# Recognition of a YolD-like protein by a helical minibinder

The target was a YolD-like protein from Rossellomorea: MIRDRGKIKWTSLMLPEHVKELRDIWEEFERDTKPEVDIFALSEMEERIRYAMEYHLLLRMKIWNELKGKCEMKTGTIHYLNERDRNLMIECGDEGFVRVRVEDLISVDVVE

The starting design was a minibinder of 92 residues: GLEEQIRQTRREIRKLSRMLDELKKQMKDAKRKAYEAYAKSGGKGDSPEEMRYEREYWRLRAAYMRVLLRKWLLQIYLRRLQRRLAAQRAQQ

A model of the two together, with the target as the first chain:
């Protein structure tokens, strides 16, 4: 019965573009501040990465996603470091190869 | 203080950069020798000499990646020291 009154109730509450706008506003309010990694945490990450590369171990990594303003968890192995682009090439199973900027790497843990 | 820490960190980064240059030279040399051994075998591959130089190449590459990682982390630390020094001077 839209002919009817399509611009009354339904247009305000049911329009997909209004739902998206509210979601976008909410997501902007939910952005985190990028974590800062202190000197001791950097040293620990270096040792864990070096250990994992030596023994070909799986790492669980906390990675800053600048686009979303949130950290994400990824699990994978380091294949190499791209010096020119300053990123790590990581194989993450289903996702294939993922490039992670060294500045966006927040923490790492070896998976047992 | 901060100025001394910055000088020491820069010195270490320069040392690591020289190590990377040397490792890169050795990697190129090992790769060339592996190819020369492959060519000597008539292109048959997997000769003992070729395999020896390939193992050397991979050993050098592992060392290269460790030094590079350390250099990157020190560069992040250096930027933090520089920001702290700038903030300290702005408050004087």

The site combined helices and strands of the target. A helical stretch presented the nonpolar Ile39, Leu42, Ile49 and Met53 among the charged Glu46 and Arg50, with Glu36 and Val37 just before it. Strand residues between His79 and Leu88 formed another part of the surface, together with the helical Glu83, Val102 and Glu103.

The binder met this surface almost entirely through its second helix, while Lys24 of its first helix added a salt bridge to target Glu83. Each variant carried one mutation in the second helix and was compared with the running best, from which it was made. All structures and changes in binding described here were predicted by computation rather than observed in experiments.

## The middle of the binding helix

The first variant, L68V, was predicted to be harmful. Binder Leu68 had rested against target Leu81 and Glu83, whereas valine kept only the contact with Glu83. Both side chains are nonpolar, but valine is a carbon shorter, and the position probably needed the reach of leucine to meet target Leu81.

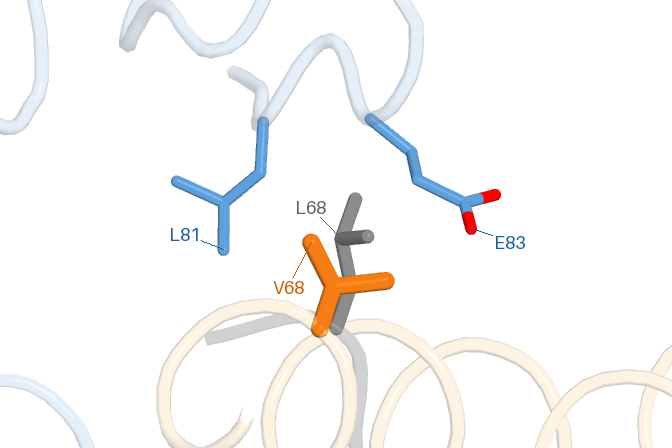
L68V beside target Leu81 and Glu83, with the old side chain in gray, the new one in orange and target residues in blue. The close-ups each come from a single predicted structure, whose polar contacts are dashed; the discussion ignores those that don't recur across predictions.

The predicted effect of I76R was strongly negative. Binder Ile76 had lain against target Val102 and Glu103, and with arginine in its place the binder could not be positioned reliably. Although arginine can pair with a glutamate, the result suggested that a compact nonpolar group next to the target's valine was worth more than a possible charge pair.

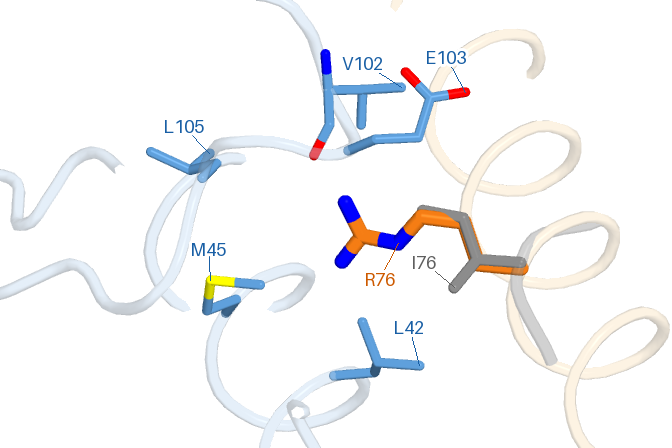
I76R, laid onto the earlier design's pose, with target Leu42, Met45, Val102, Glu103 and Leu105.

W72Q was expected to hurt binding severely. Binder Trp72 had made the broadest contact in the interface, spanning target Leu81, Asn82, Glu83, Arg86, Asn87, Leu88 and Val102. The glutamine variant gave no dependable bound structure. A flexible amide presumably could not replace the wide, rigid, largely nonpolar face of the indole ring.

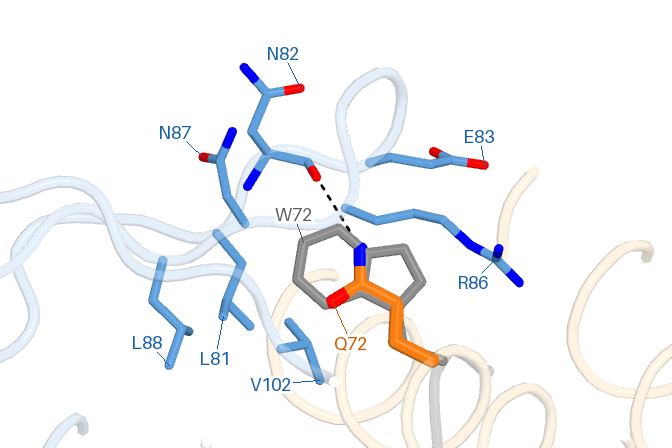
W72Q among target Leu81, Asn82, Glu83, Arg86, Asn87, Leu88 and Val102.

Glutamate at the same position, W72E, was predicted to be very harmful. In principle an acid could have attracted target Arg86, but no trustworthy arrangement emerged to support such a pairing. The mutation removed the ring and introduced a charge where target Leu81, Leu88 and Val102 had been covered, and either change could have been costly.

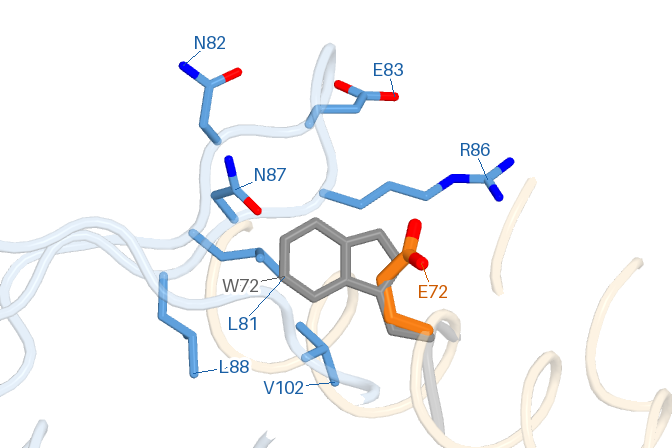
W72E with surrounding target residues, including Leu81, Glu83, Arg86 and Val102.

For W72N, the predicted effect was again strongly negative, and the geometry of the complex was uncertain. Asparagine is neutral and even shorter than glutamine. Taken together, these replacements suggested that the loss of the tryptophan's bulk and shape was enough to do the damage, with or without an added charge.

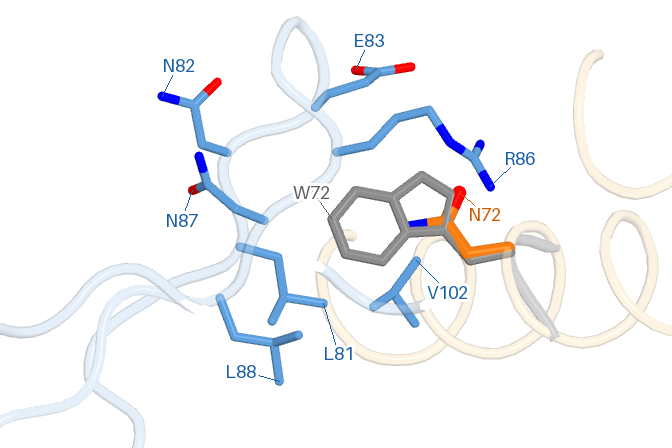
W72N, laid onto the earlier design's pose, with target residues including Asn82, Arg86, Asn87 and Leu88.

L68N was expected to hurt greatly. The contacts of binder Leu68 with target Leu81 and Glu83 gave way to a complex that could not be modelled with confidence. Asparagine resembles leucine in size and branching but is polar. Since the smaller, nonpolar valine had fared less badly, hydrophobic character appeared to matter here even more than length.

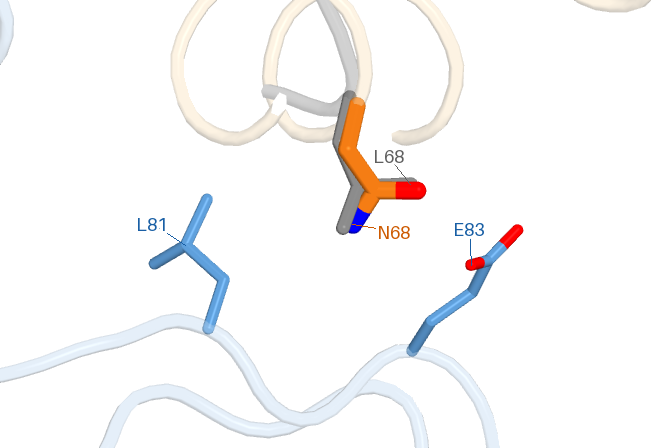
L68N, laid onto the earlier design's pose, next to target Leu81 and Glu83.

## Hydrogen bonds around the site

The mutation Q75I was predicted to be highly harmful. Binder Gln75 had formed a hydrogen bond with target Arg86, and the isoleucine variant had no well-defined placement. An isoleucine side chain cannot accept a hydrogen bond, so the arginine may have lost a useful partner, although the bulkier branching near the backbone could also have contributed. The starting design remained the running best.

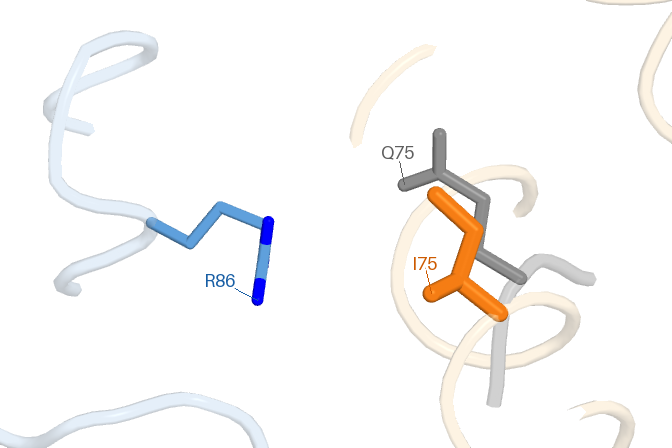
Q75I and target Arg86.

Y64F had a positive predicted effect and became the running best. Binder Tyr64 had donated a hydrogen bond to target Glu83, while phenylalanine, lacking the hydroxyl, only grazed that residue. Elsewhere, binder Met65 lost its contact with target Met53, and binder Trp72 its contact with target Glu83. These losses did not explain the gain. One possibility was that the hydrogen bond had been worth little, as is common when water competes for both partners.

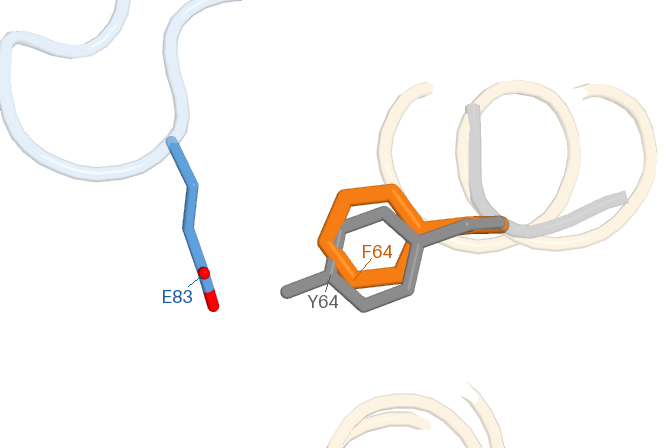
Y64F and target Glu83.

R80I, added to Y64F, was predicted to be helpful, making Y64F/R80I the running best. Binder Arg80 had lain along target Glu36 and Val37, with a salt bridge to the former and a hydrogen bond to the backbone of the latter. Isoleucine gave these up and made only light contact with target Val37 and Leu42. The contacts alone did not account for the improvement, but a compact nonpolar residue may have suited those neighbours without the cost of ordering and desolvating an arginine.

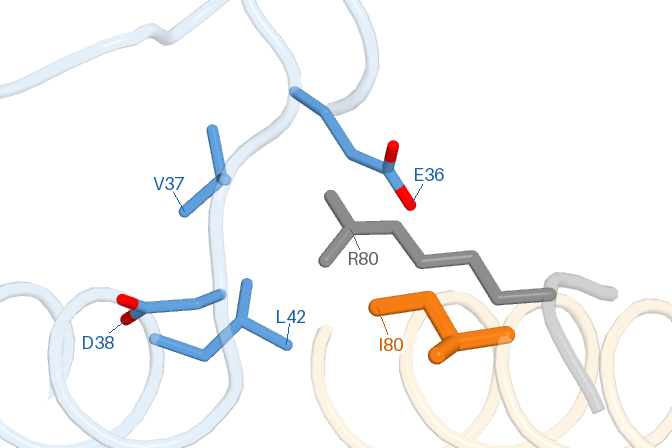
R80I with target Glu36, Val37, Asp38 and Leu42.

## Arginines along the binding helix

R70M was expected to hurt badly. Binder Arg70 had both leaned on target Glu46 and formed a salt bridge with it, and the methionine variant yielded no reliable binding mode. Methionine preserves a long, flexible chain without the charge, which pointed to the ion pair as the important feature. The contrast with binder position 80 showed that salt bridges could differ greatly in their predicted value.

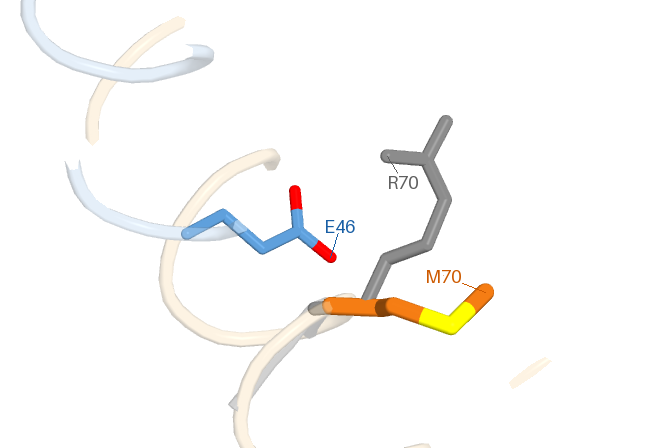
R70M, laid onto the earlier design's pose, opposite target Glu46.

The predicted effect of R61W was strongly negative. Binder Arg61 had merely brushed target His79 and Tyr80, yet with tryptophan the binder's position became uncertain. Such slight contacts offered little explanation. The rigid ring may have been hard to accommodate, or the arginine's charge may have mattered beyond its immediate neighbours.

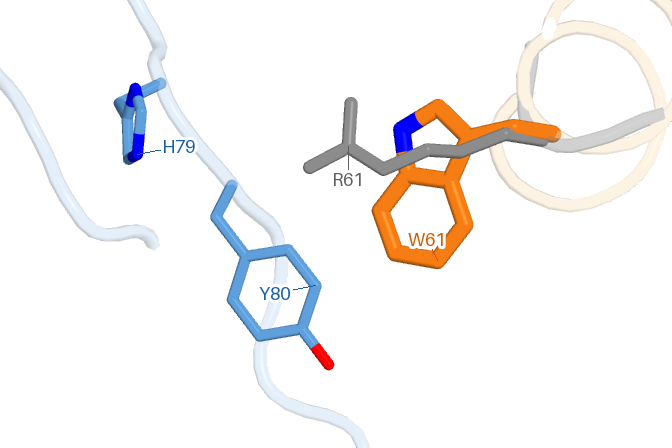
R61W, laid onto the earlier design's pose, near target His79 and Tyr80.

R83N was predicted to be harmless but brought no clear gain, so it was not carried forward. Binder Arg83 had formed a salt bridge with target Glu36, whereas asparagine made no persistent contact with the target. As with R80I, a charge pair with this glutamate appeared dispensable, perhaps because it lay at the edge of the site where water could screen it.

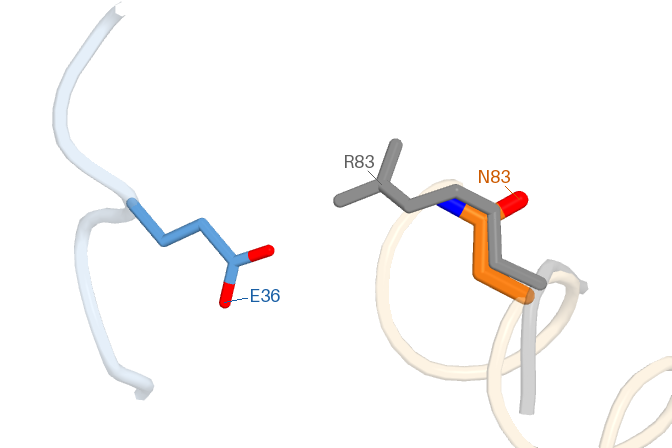
R83N and target Glu36.

## The target's strands and their borders

M65W was expected neither to help nor to hurt, and methionine was retained. In the running best, binder Met65 touched target Met53, Tyr80 and Leu81. Tryptophan kept all of these contacts and also reached target His79. The position evidently had room for a larger hydrophobic group, but covering more surface did not improve predicted binding.

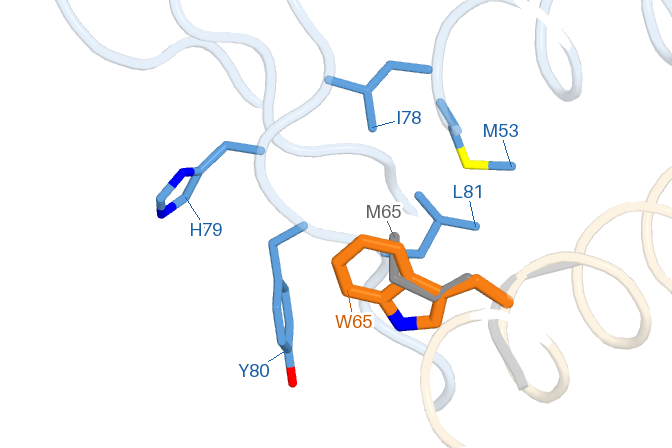
M65W with target Met53, Ile78, His79, Tyr80 and Leu81.

R79P had a negative predicted effect. Binder Arg79 had paired with target Glu103 while sitting close to the like charge of target Arg86, and proline held no lasting contact with the target. New contacts appeared between binder Tyr77 and target Leu42, and between binder Ile80 and target Glu36. Those gains and any relief of repulsion were probably outweighed by the lost salt bridge or by the proline itself, which lacks the amide hydrogen needed within a helix.

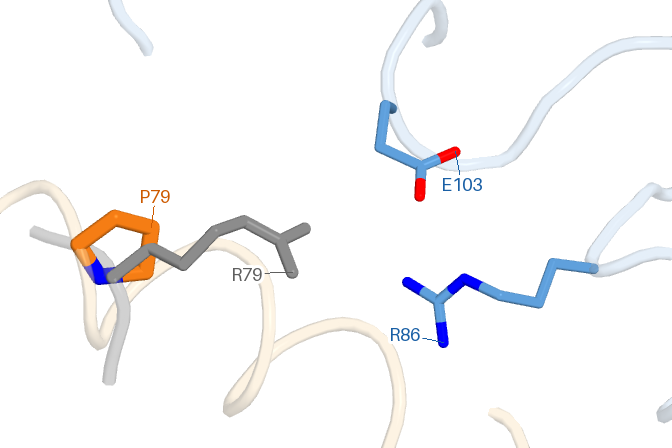
R79P with target Arg86 and Glu103.

The variant carrying W72H was predicted to be very harmful. In the running best, binder Trp72 still covered target Leu81, Asn82, Arg86, Asn87, Leu88 and Val102, but with histidine no convincing complex was obtained. Histidine offers a flat, nitrogen-containing ring, though a smaller and more polar one, so aromatic character alone seemed insufficient.

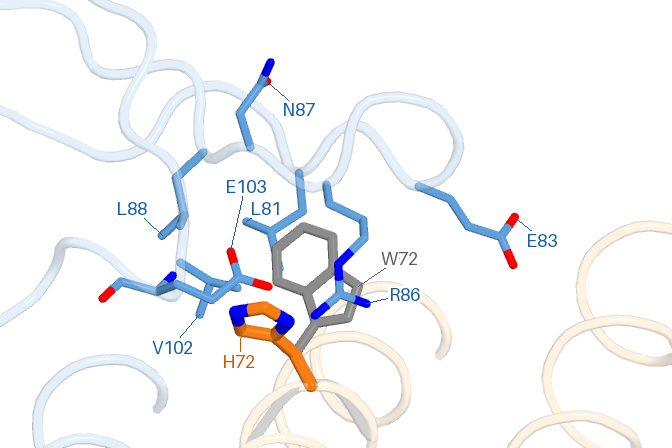
W72H, laid onto the earlier design's pose, with target residues including Leu81, Arg86, Leu88 and Val102.

## The target's helical stretch and the adjoining surface

Y77K was expected to help, and Y64F/Y77K/R80I became the running best. Binder Tyr77 had rested on target Ile39, and lysine preserved that contact, plausibly through the methylene groups of its side chain. In addition, the binder's Ile80 and its own Leu81 now closed against target Ile39. Removing the bulky ring may have let these neighbours approach, and the added positive charge may also have suited an acidic stretch of the target, although no new salt bridge appeared.

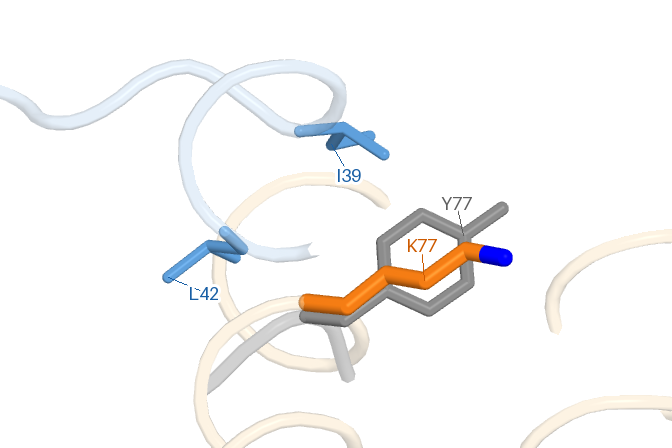
Y77K with target Ile39 and Leu42.

For W72Y, the predicted effect was strongly negative. Tyrosine kept the tryptophan's contacts with target Leu81, Arg86 and Val102, touched Glu83, and formed hydrogen bonds to the target backbone at Asn82 and Glu83. Binder Ile76 also gained a contact with target Glu103. However, the packing against target Asn82, Asn87 and Leu88 was lost. New hydrogen bonds apparently could not repay the missing coverage, consistent with a need for the full indole in every variant at this position.

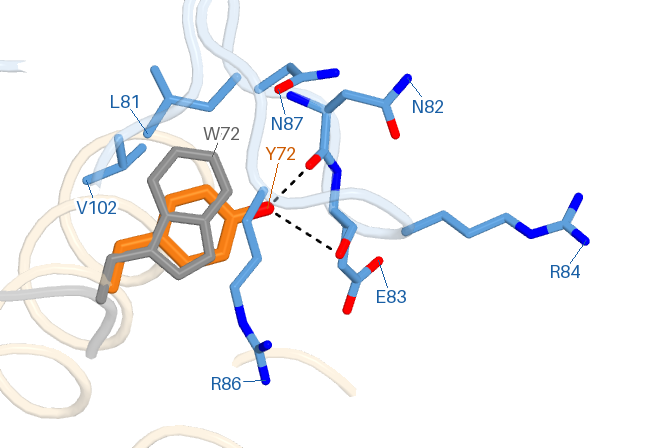
W72Y with target Leu81, Asn82, Glu83, Arg84, Arg86, Asn87 and Val102.

R66H was predicted to be harmless, with no clear benefit, and was not kept. Binder Arg66 had stood near target Arg50, placing positive charges together, whereas histidine settled against target Arg50 and Met53. The exchange looked favorable chemically, so the neutral result suggested that the repulsion had been mild, perhaps because flexible arginines can turn their charges toward water.

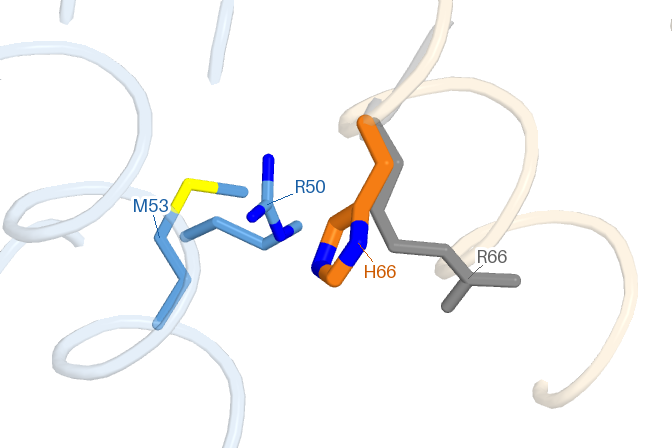
R66H with target Arg50 and Met53.

## The interface as a whole

The best design overall was Y64F/Y77K/R80I: GLEEQIRQTRREIRKLSRMLDELKKQMKDAKRKAYEAYAKSGGKGDSPEEMRYEREYWRLRAAFMRVLLRKWLLQIKLRILQRRLAAQRAQQ

Relative to the starting design, the combined predicted effect was strongly positive, and the interface was modelled with confidence. The retained mutations flanked an unchanged centre. On one side, binder Phe64 now lay against target Glu83, and on the other, binder Lys77, Ile80 and Leu81 gathered around target Ile39.

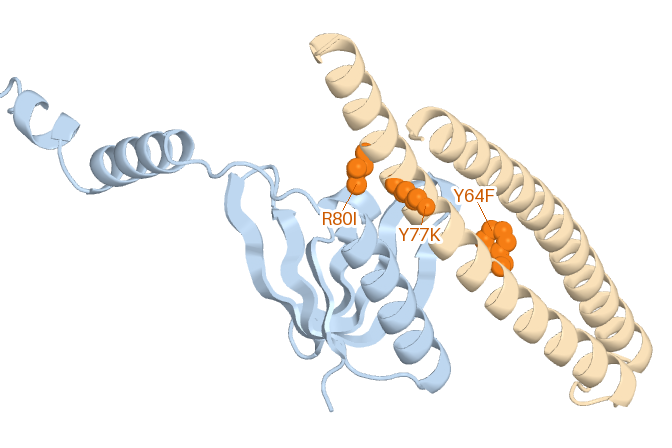
The whole final complex, with the target in pale blue, the binder in pale orange and the side chains changed by Y64F/Y77K/R80I as orange spheres.

The predictions favored a binder helix anchored by tryptophan at position 72, spread across the target surface formed by Leu81, Asn82, Arg86 to Leu88, and Val102. Beside it they favored aliphatic side chains: a leucine at 68, long enough to reach target Leu81, and an isoleucine at 76 against target Leu42 and Val102. The polar binder residues worth preserving were Arg70, paired with target Glu46, and Gln75, hydrogen-bonded to target Arg86. Binder Arg79 was also preferred, though only proline was compared with it.

On the binder's flanks, the predictions favored phenylalanine at 64, lysine at 77 and isoleucine at 80, while positions 65, 66 and 83 each tolerated the replacement tried. They disfavored smaller side chains at 72, even aromatic ones, as well as a shorter or polar residue at 68, arginine at 76, nonpolar replacements at 70 and 75, tryptophan at 61 and proline at 79. Extra contacts or hydrogen bonds were not in themselves a guide to better predicted binding, which came from keeping the central side chains intact and adjusting those on either side.